How does a small helical protein grip a surface that mixes charged, polar and greasy groups? The target here is large ribosomal subunit protein uL24 from Chromobacterium violaceum. The site is rich in lysine and arginine, with a few acidic and hydrophobic side chains among them. Any group that a binder presses against it must give up water and find enough in return.

Target sequence: MRKIRKGDEVVVITGKDKGKRGTVLRVLETKLVVEGVNVAKKHQKPNPVRGVAGGIVEKTMPIDASNVAIFNPASQKADRVGFKVLEDGRKVRVFKSSGEVIGA

Starting binder: GESEEEREDRIQLLIVYNLAGRAYENPKKLSKEELKEAIDYINDYIEDMEKFMPKLTKTPEFKELKKMKKALEKELKRQ

The predicted pose of the binder on its target:
Amino acid sequence: MRKIRKGDEVVVITGKDKGKRGTVLRVLETKLVVEGVNVAKKHQKPNPVRGVAGGIVEKTMPIDASNVAIFNPASQKADRVGFKVLEDGRKVRVFKSSGEVIGA
Amino acid sequence: GESEEEREDRIQLLIVYNLAGRAYENPKKLSKEELKEAIDYINDYIEDMEKFMPKLTKTPEFKELKKMKKALEKELKRQ
Repeated sequence: MRKIRKGDEVVVITGKDKGKRGTVLRVLETKLVVEGVNVAKKHQKPNPVRGVAGGIVEKTMPIDASNVAIFNPASQKADRVGFKVLEDGRKVRVFKSSGEVIGA
Repeated sequence: GESEEEREDRIQLLIVYNLAGRAYENPKKLSKEELKEAIDYINDYIEDMEKFMPKLTKTPEFKELKKMKKALEKELKRQ
């Protein structure tokens, strides 16, 4: 069971982007692409044939999933992901601080 | 084959293993608060693993994770 999933709101808890908050856009194996986090600048060479002027472009790069924590909108801060078995037998993710289902 | 849930469990173990490994490389670089946060993250995952993913508790990665956690705990106590 993965603790962080696509569409989750997360906050960066370590590294150069510590404190930034964003939505998980993609889940890779151990890495995530998070909107507005780990944005790299890449030098793009001019290509006059294709009309590309060149310059610096921005690209959102993956980060380790362990560098983020789930954002709890009720507490407005980082939280931990727990698991709970519902009365119908389904396993769901919950905010550890409150027991509330994530994504409800 | 490996089910989707089994693959997700293995990947989640790797995420925690990589976090523990980064901290284990040089625990003295971490503040007391950073050590506590890492240990709590690892403990939280171990608890969930033992409840919900018992097959993974027998892997070398899980055993090494526990070993790395003990090293972090030792450094926290030293500080």

Structures and outcomes alike are computed, not measured, with each effect resting on how a prediction rates the interface. The binder meets the site mainly with its first two helices. Each round makes a substitution in the running best and is compared with it.

Round 1. The binder's I11, on the first helix, rests against the target's E29 and T30. What does I11E do?

Result: Predicted affinity rises, and I11E enters the running best. The glutamate forms a salt bridge with the target's R2, and the binder's E8 gains one with the target's R5. These pairings probably outweigh the cost of lying against the like-charged target residue E29.

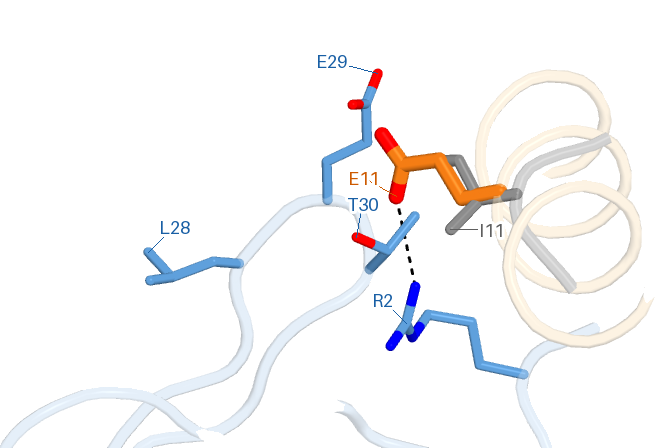
I11E near the target's R2, E29 and T30, with the old side chain gray, the new one orange and target residues blue, as in every close-up. Here and below, any dashes link polar atoms that lie close in one sampled model; the text follows the consensus of the predictions, so the two can differ.

Round 2. On the second helix, the binder's Y41 touches the target's S66. How does the larger ring of Y41W fare?

Result: The modelled interaction gets much weaker. Tryptophan lies against the target's A69 and R80 instead. The binder's R22 loses its salt bridge to target D64, and the binder's F52 loses a backbone hydrogen bond to target K91. Such scattered losses suggest that the bulk shifts the whole binder.

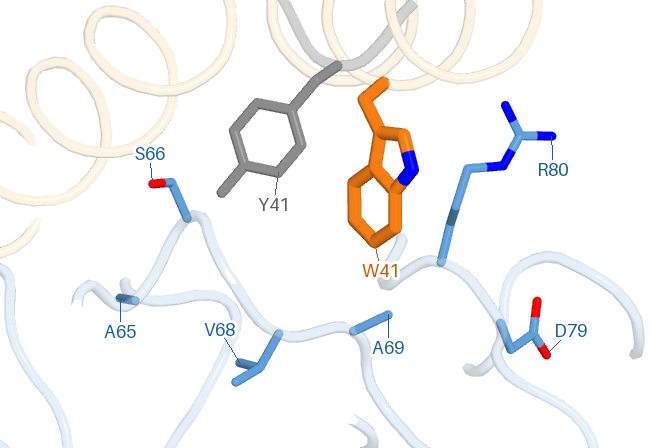
Y41W with the target's S66, A69 and R80.

Round 3. What if the same tyrosine beside the target's S66 becomes a flexible chain, with Y41M?

Result: This design comes out behind in the prediction. Methionine still touches target S66, and the binder's E11 gains contact with target R2, so the contacts do not explain the drop.

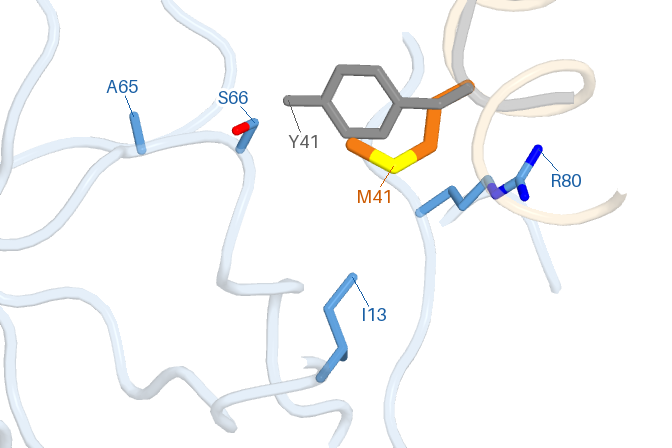
Y41M with the target's A65, S66 and R80.

Round 4. The binder's M53, in the loop after the second helix, lies against the target's M1 and F83. What follows from the shorter, polar side chain of M53N?

Result: Predicted affinity falls. Asparagine makes no lasting contact, and salt bridges disappear from the binder's D44 to target K3 and from its D48 to target K3 and K96. Methionine's hydrophobic contact may help hold the neighboring helix in place.

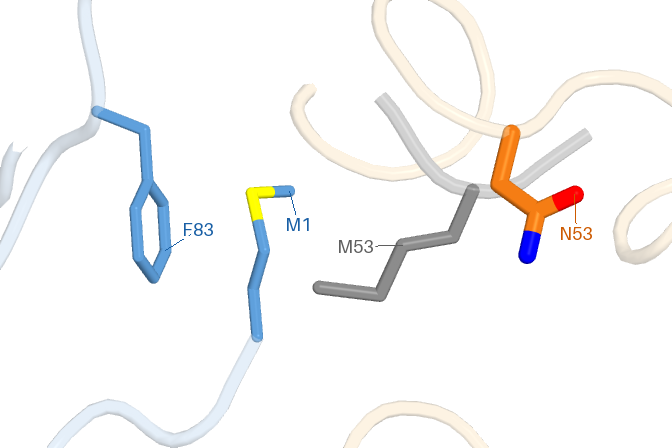
M53N with the target's M1 and F83.

Round 5. The binder's R22, on the first helix, forms a salt bridge with the target's D64 and a hydrogen bond with its S66. What is the effect of R22M?

Result: The variant is less likely to bind, by the model. Methionine has length but neither charge nor a hydrogen bond donor, and it finds no stable partner. Losing both polar links is the likely cause.

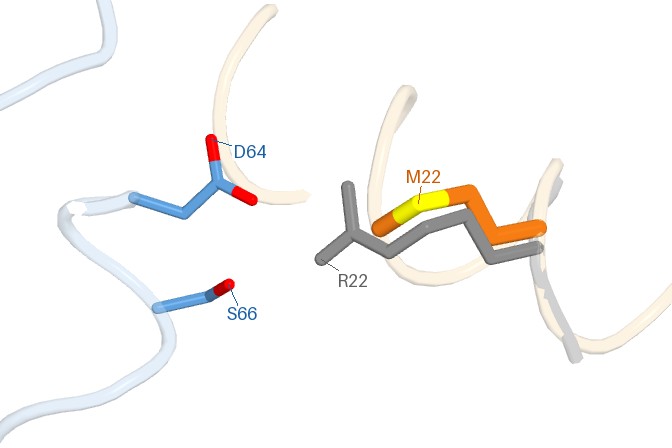
R22M with the target's D64 and S66.

Round 6. At the end of the second helix, the binder's F52 sits on the target's F83 and V85, with a backbone hydrogen bond to its K91. How does F52K compare?

Result: Predicted affinity falls sharply. Lysine only grazes target K91. The substitution removes a ring from a hydrophobic patch and puts positive charge near a target lysine, and both probably count against it.

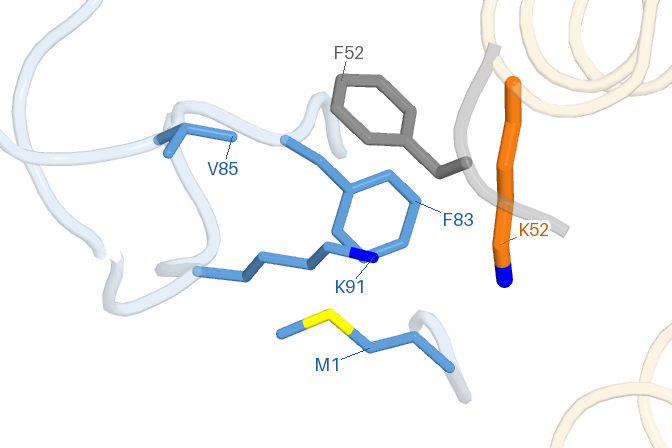
F52K with the target's F83, V85 and K91.

Round 7. The binder's Y45, on the second helix, just brushes the target's K3. What happens with Y45E?

Result: The modelled interaction gets stronger, and Y45E is carried forward. Glutamate lies along target K3 and forms a salt bridge with it, while the binder's D48 also closes against that lysine. The binder's D44 loses its bridges to target K3 and K96, and its Y41 draws back from target S66. Turning a marginal contact into a charge pair appears to be worth that exchange.

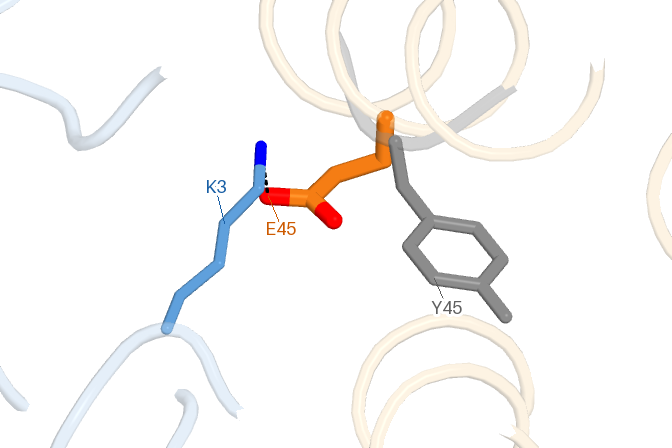
Y45E with the target's K3.

Round 8. The binder's I15, on the first helix, nestles against the target's T30, A65 and S66. What does the aromatic ring of I15F bring?

Result: The design comes out far behind in the prediction. Phenylalanine touches target T30 and A65 but not S66, and the binder's R10 and E11 lose contact with target E29. Despite salt bridges gained on the second helix, the ring seems a poor fit among these small residues.

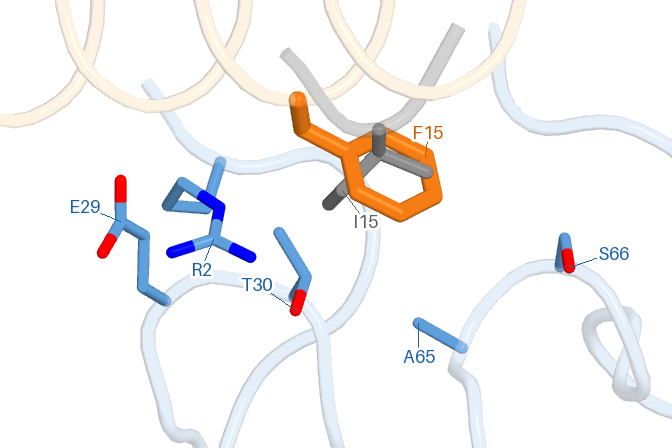
I15F with the target's T30, A65 and S66.

Round 9. Next door, the binder's L14 has only glancing contact with the target's E29 and T30. What comes of moving its branch point, with L14I?

Result: Predicted affinity drops steeply. Isoleucine settles against target T30, but the binder's R10 loses its salt bridge with target E29. Branching close to the backbone may disturb the helix, although the contacts hardly account for so large an effect.

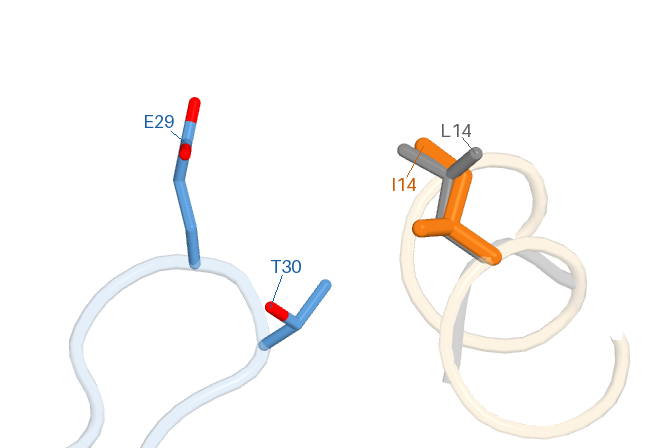
L14I with the target's E29 and T30.

Round 10. The binder's Q12, on the first helix, lies against the target's K3 and hydrogen bonds to its backbone. How does Q12R fare?

Result: By the model, binding becomes much less likely. Arginine bonds to the backbone of target M1 instead and touches target F83 and K3, bringing two positive charges together. The binder's D48 loses its hold on K3. The arginine probably disrupts the pairing between that lysine and the binder's acids.

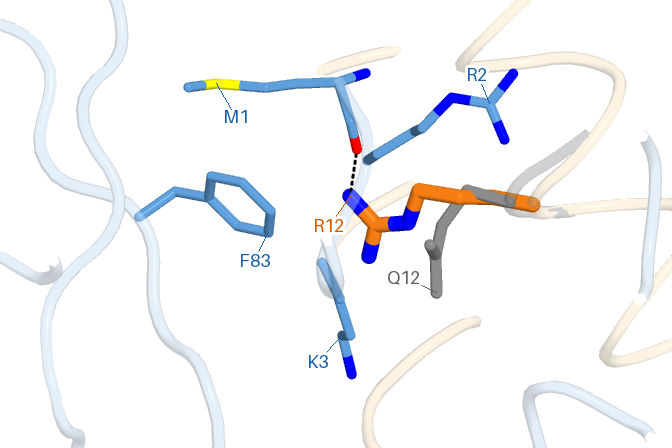
Q12R with the target's M1, K3 and F83.

Round 11. Farther along the first helix, the binder's L19 touches the target's S66. What does L19F do?

Result: It comes out ahead in the prediction, and L19F joins the running best. Phenylalanine touches the same serine. The binder's D40 takes over the salt bridge to target R80 from its D44, which regains target K96, and the binder's F52 adds contact with target K84. The broader ring may seat the binder a little differently, to the benefit of the second helix.

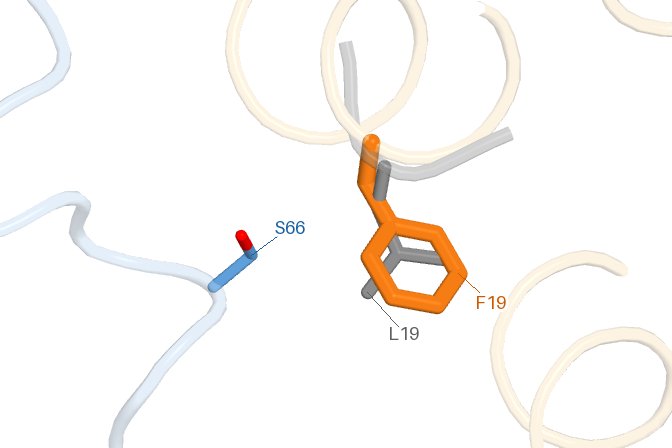
L19F with the target's S66.

Round 12. The binder's F52 now touches the target's F83, K84, V85 and K91. What is the effect of F52L, which is hydrophobic but not aromatic?

Result: The modelled interaction weakens greatly. Leucine reaches only target F83, and the binder's D48 loses its salt bridge to target K96. Taken with the lysine result, this suggests that the patch needs the breadth of a ring as well as its greasiness.

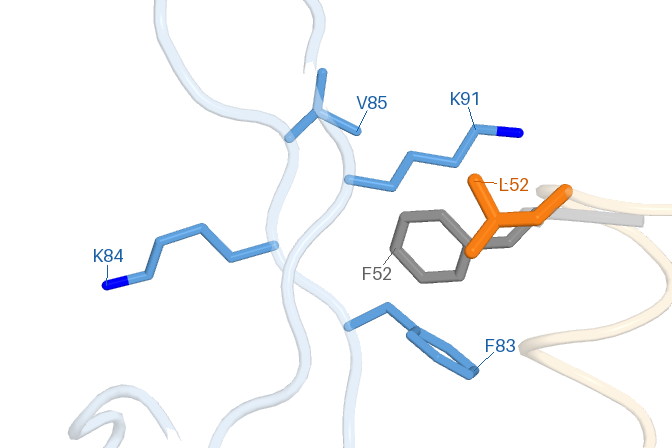
F52L with the target's F83, K84, V85 and K91.

Round 13. The binder's R7, early in the first helix, has no persistent contact with the target. What happens with R7P?

Result: Predicted affinity falls a long way. Proline makes no lasting contact either, but the binder's E5 and E8 lose their salt bridges to target K91 and R5. Proline lacks the backbone hydrogen that a helix uses for bonding, so it likely distorts the turn carrying those glutamates.

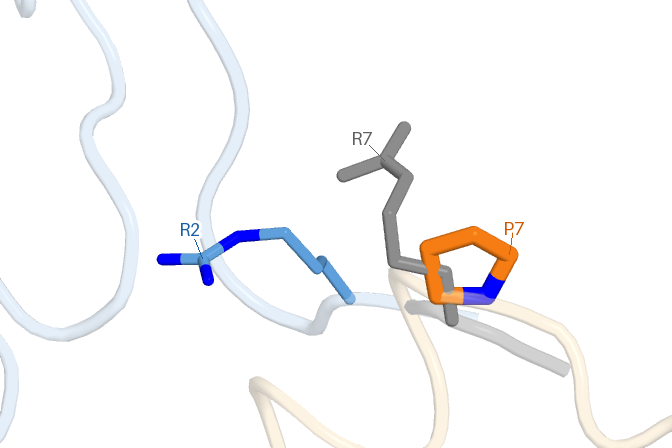
R7P with the target's R2.

Round 14. What if the binder's I15, against the target's T30, A65 and S66, becomes a polar amide, with I15N?

Result: The variant is far less likely to bind, by the model. Asparagine only skims those three residues. The binder's F19 leaves target S66, and its R22 trades the salt bridge to target D64 for hydrogen bonds. Weaker packing at position 15 probably lets this stretch of helix slip.

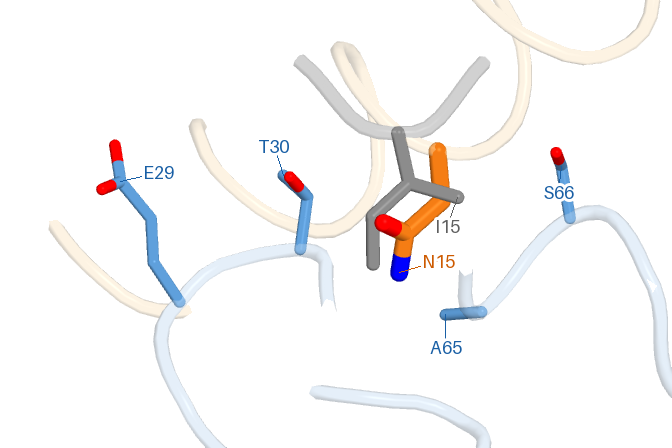
I15N with the target's T30, A65 and S66.

Round 15. The binder's E11 pairs with the target's R2 while lying against the like-charged target residue E29. How does E11I perform in the present background?

Result: The modelled interaction gets weaker. Isoleucine touches target E29 without repulsion, but the bridge to R2 is gone, as is the one from the binder's E8 to target R5. This mirrors round 1 and supports the inference that those pairings are worth more than the repulsion costs.

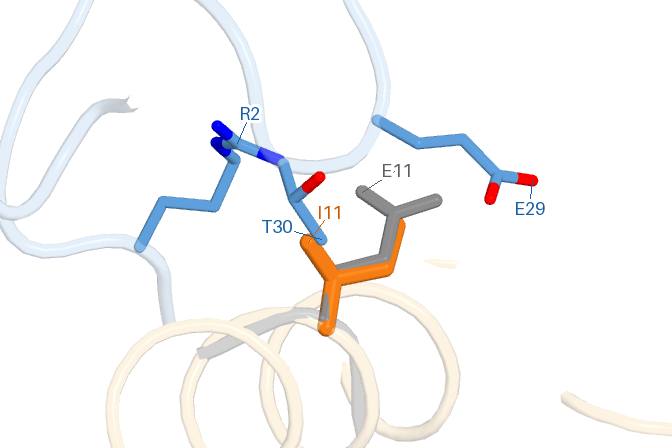
E11I with the target's R2, E29 and T30.

Round 16. Threonine is branched like isoleucine, but smaller and polar. What does I15T do where the binder's I15 meets the target's T30, A65 and S66?

Result: Predicted affinity falls, though less than with phenylalanine or asparagine. Threonine keeps target A65 and S66 but loses T30. Its shape probably preserves part of the fit.

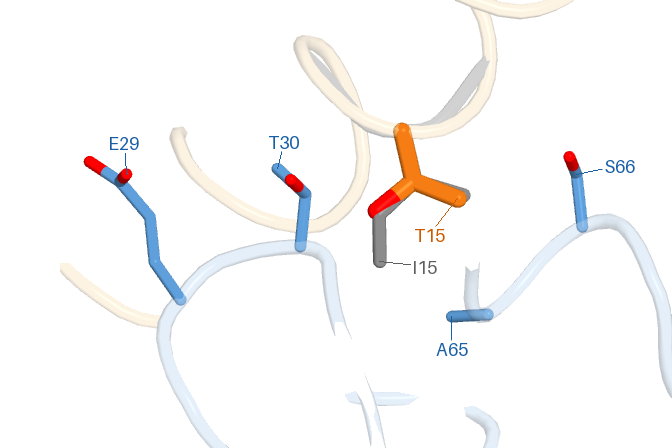
I15T with the target's T30, A65 and S66.

Round 17. How does a negative charge, I15E, fare against those same three target residues?

Result: It comes out far behind in the prediction. Glutamate touches only target A65 and forms no salt bridge, so it likely pays to shed water with little return. None of the four replacements keeps all three of isoleucine's firm contacts.

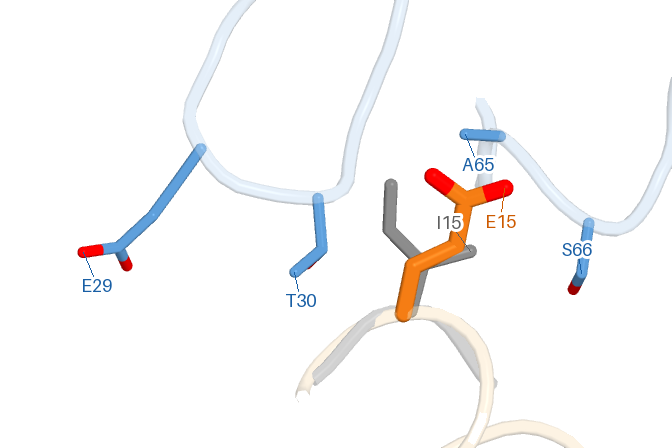
I15E with the target's E29, T30, A65 and S66.

Round 18. The binder's Y41 now makes only light contact with the target's S66 and R80. What follows from Y41I?

Result: The design is less likely to bind, by the model. Isoleucine rests on target R80, while the binder's F19 loses target S66, its R22 loses the bridge to D64 and its D44 loses the bridge to K96. Since all three replacements trail tyrosine, it may help set the helices' positions in a way its own contacts do not show.

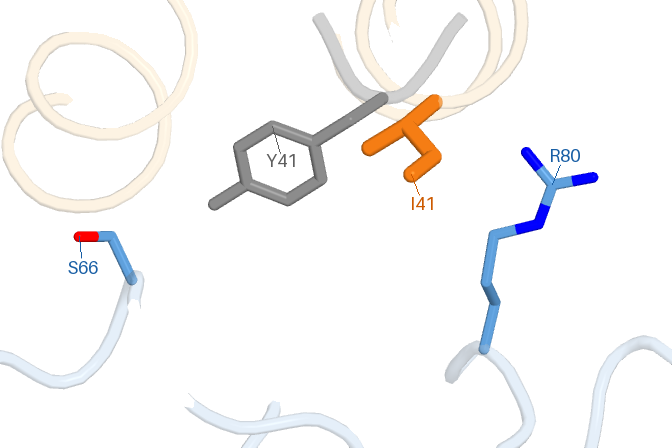
Y41I with the target's S66 and R80.

The best design overall is I11E+Y45E+L19F. It comes out far ahead of the start in the prediction, and its interface is modelled with confidence.

Final binder: GESEEEREDREQLLIVYNFAGRAYENPKKLSKEELKEAIDYINDEIEDMEKFMPKLTKTPEFKELKKMKKALEKELKRQ

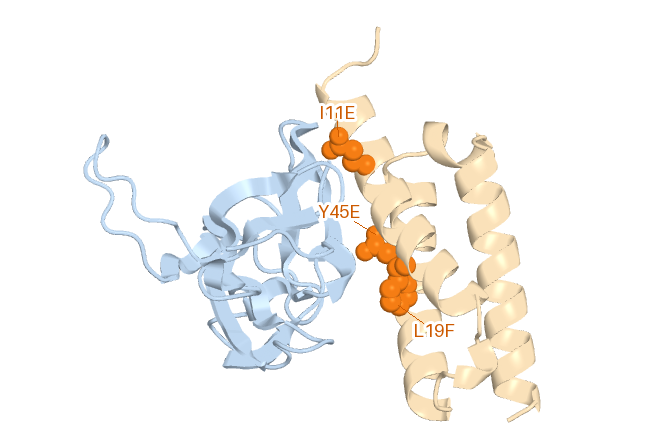
The final complex, with the target pale blue, the binder pale orange and the side chains that differ from the start as orange spheres.

What, then, does this target want from a binder? The predictions favor acidic side chains facing its basic ones. The binder's E11 pairs with target R2, and its E45 with target K3. Positions left untested extend the pattern in the model: binder E5 meets K91, E8 meets R5, D40 meets R80, and D44 and D48 meet K3 and K96. Opposite the target's acidic D64, the preference reverses to arginine at binder position 22.

The predictions also favor closely fitted hydrophobic groups: isoleucine at binder position 15 against target T30, A65 and S66, phenylalanine at 19 on S66, phenylalanine at 52 across F83 to V85 and K91, and methionine at 53 beside F83. Glutamine at 12, which bonds to the backbone of target K3, is worth keeping, as are leucine at 14 and tyrosine at 41.

They disfavor positive charge at binder positions 12 and 52, polar or oversized side chains at 15, a smaller aliphatic group at 52, tryptophan at 41, and proline at 7, even though that position makes no lasting contact with the target.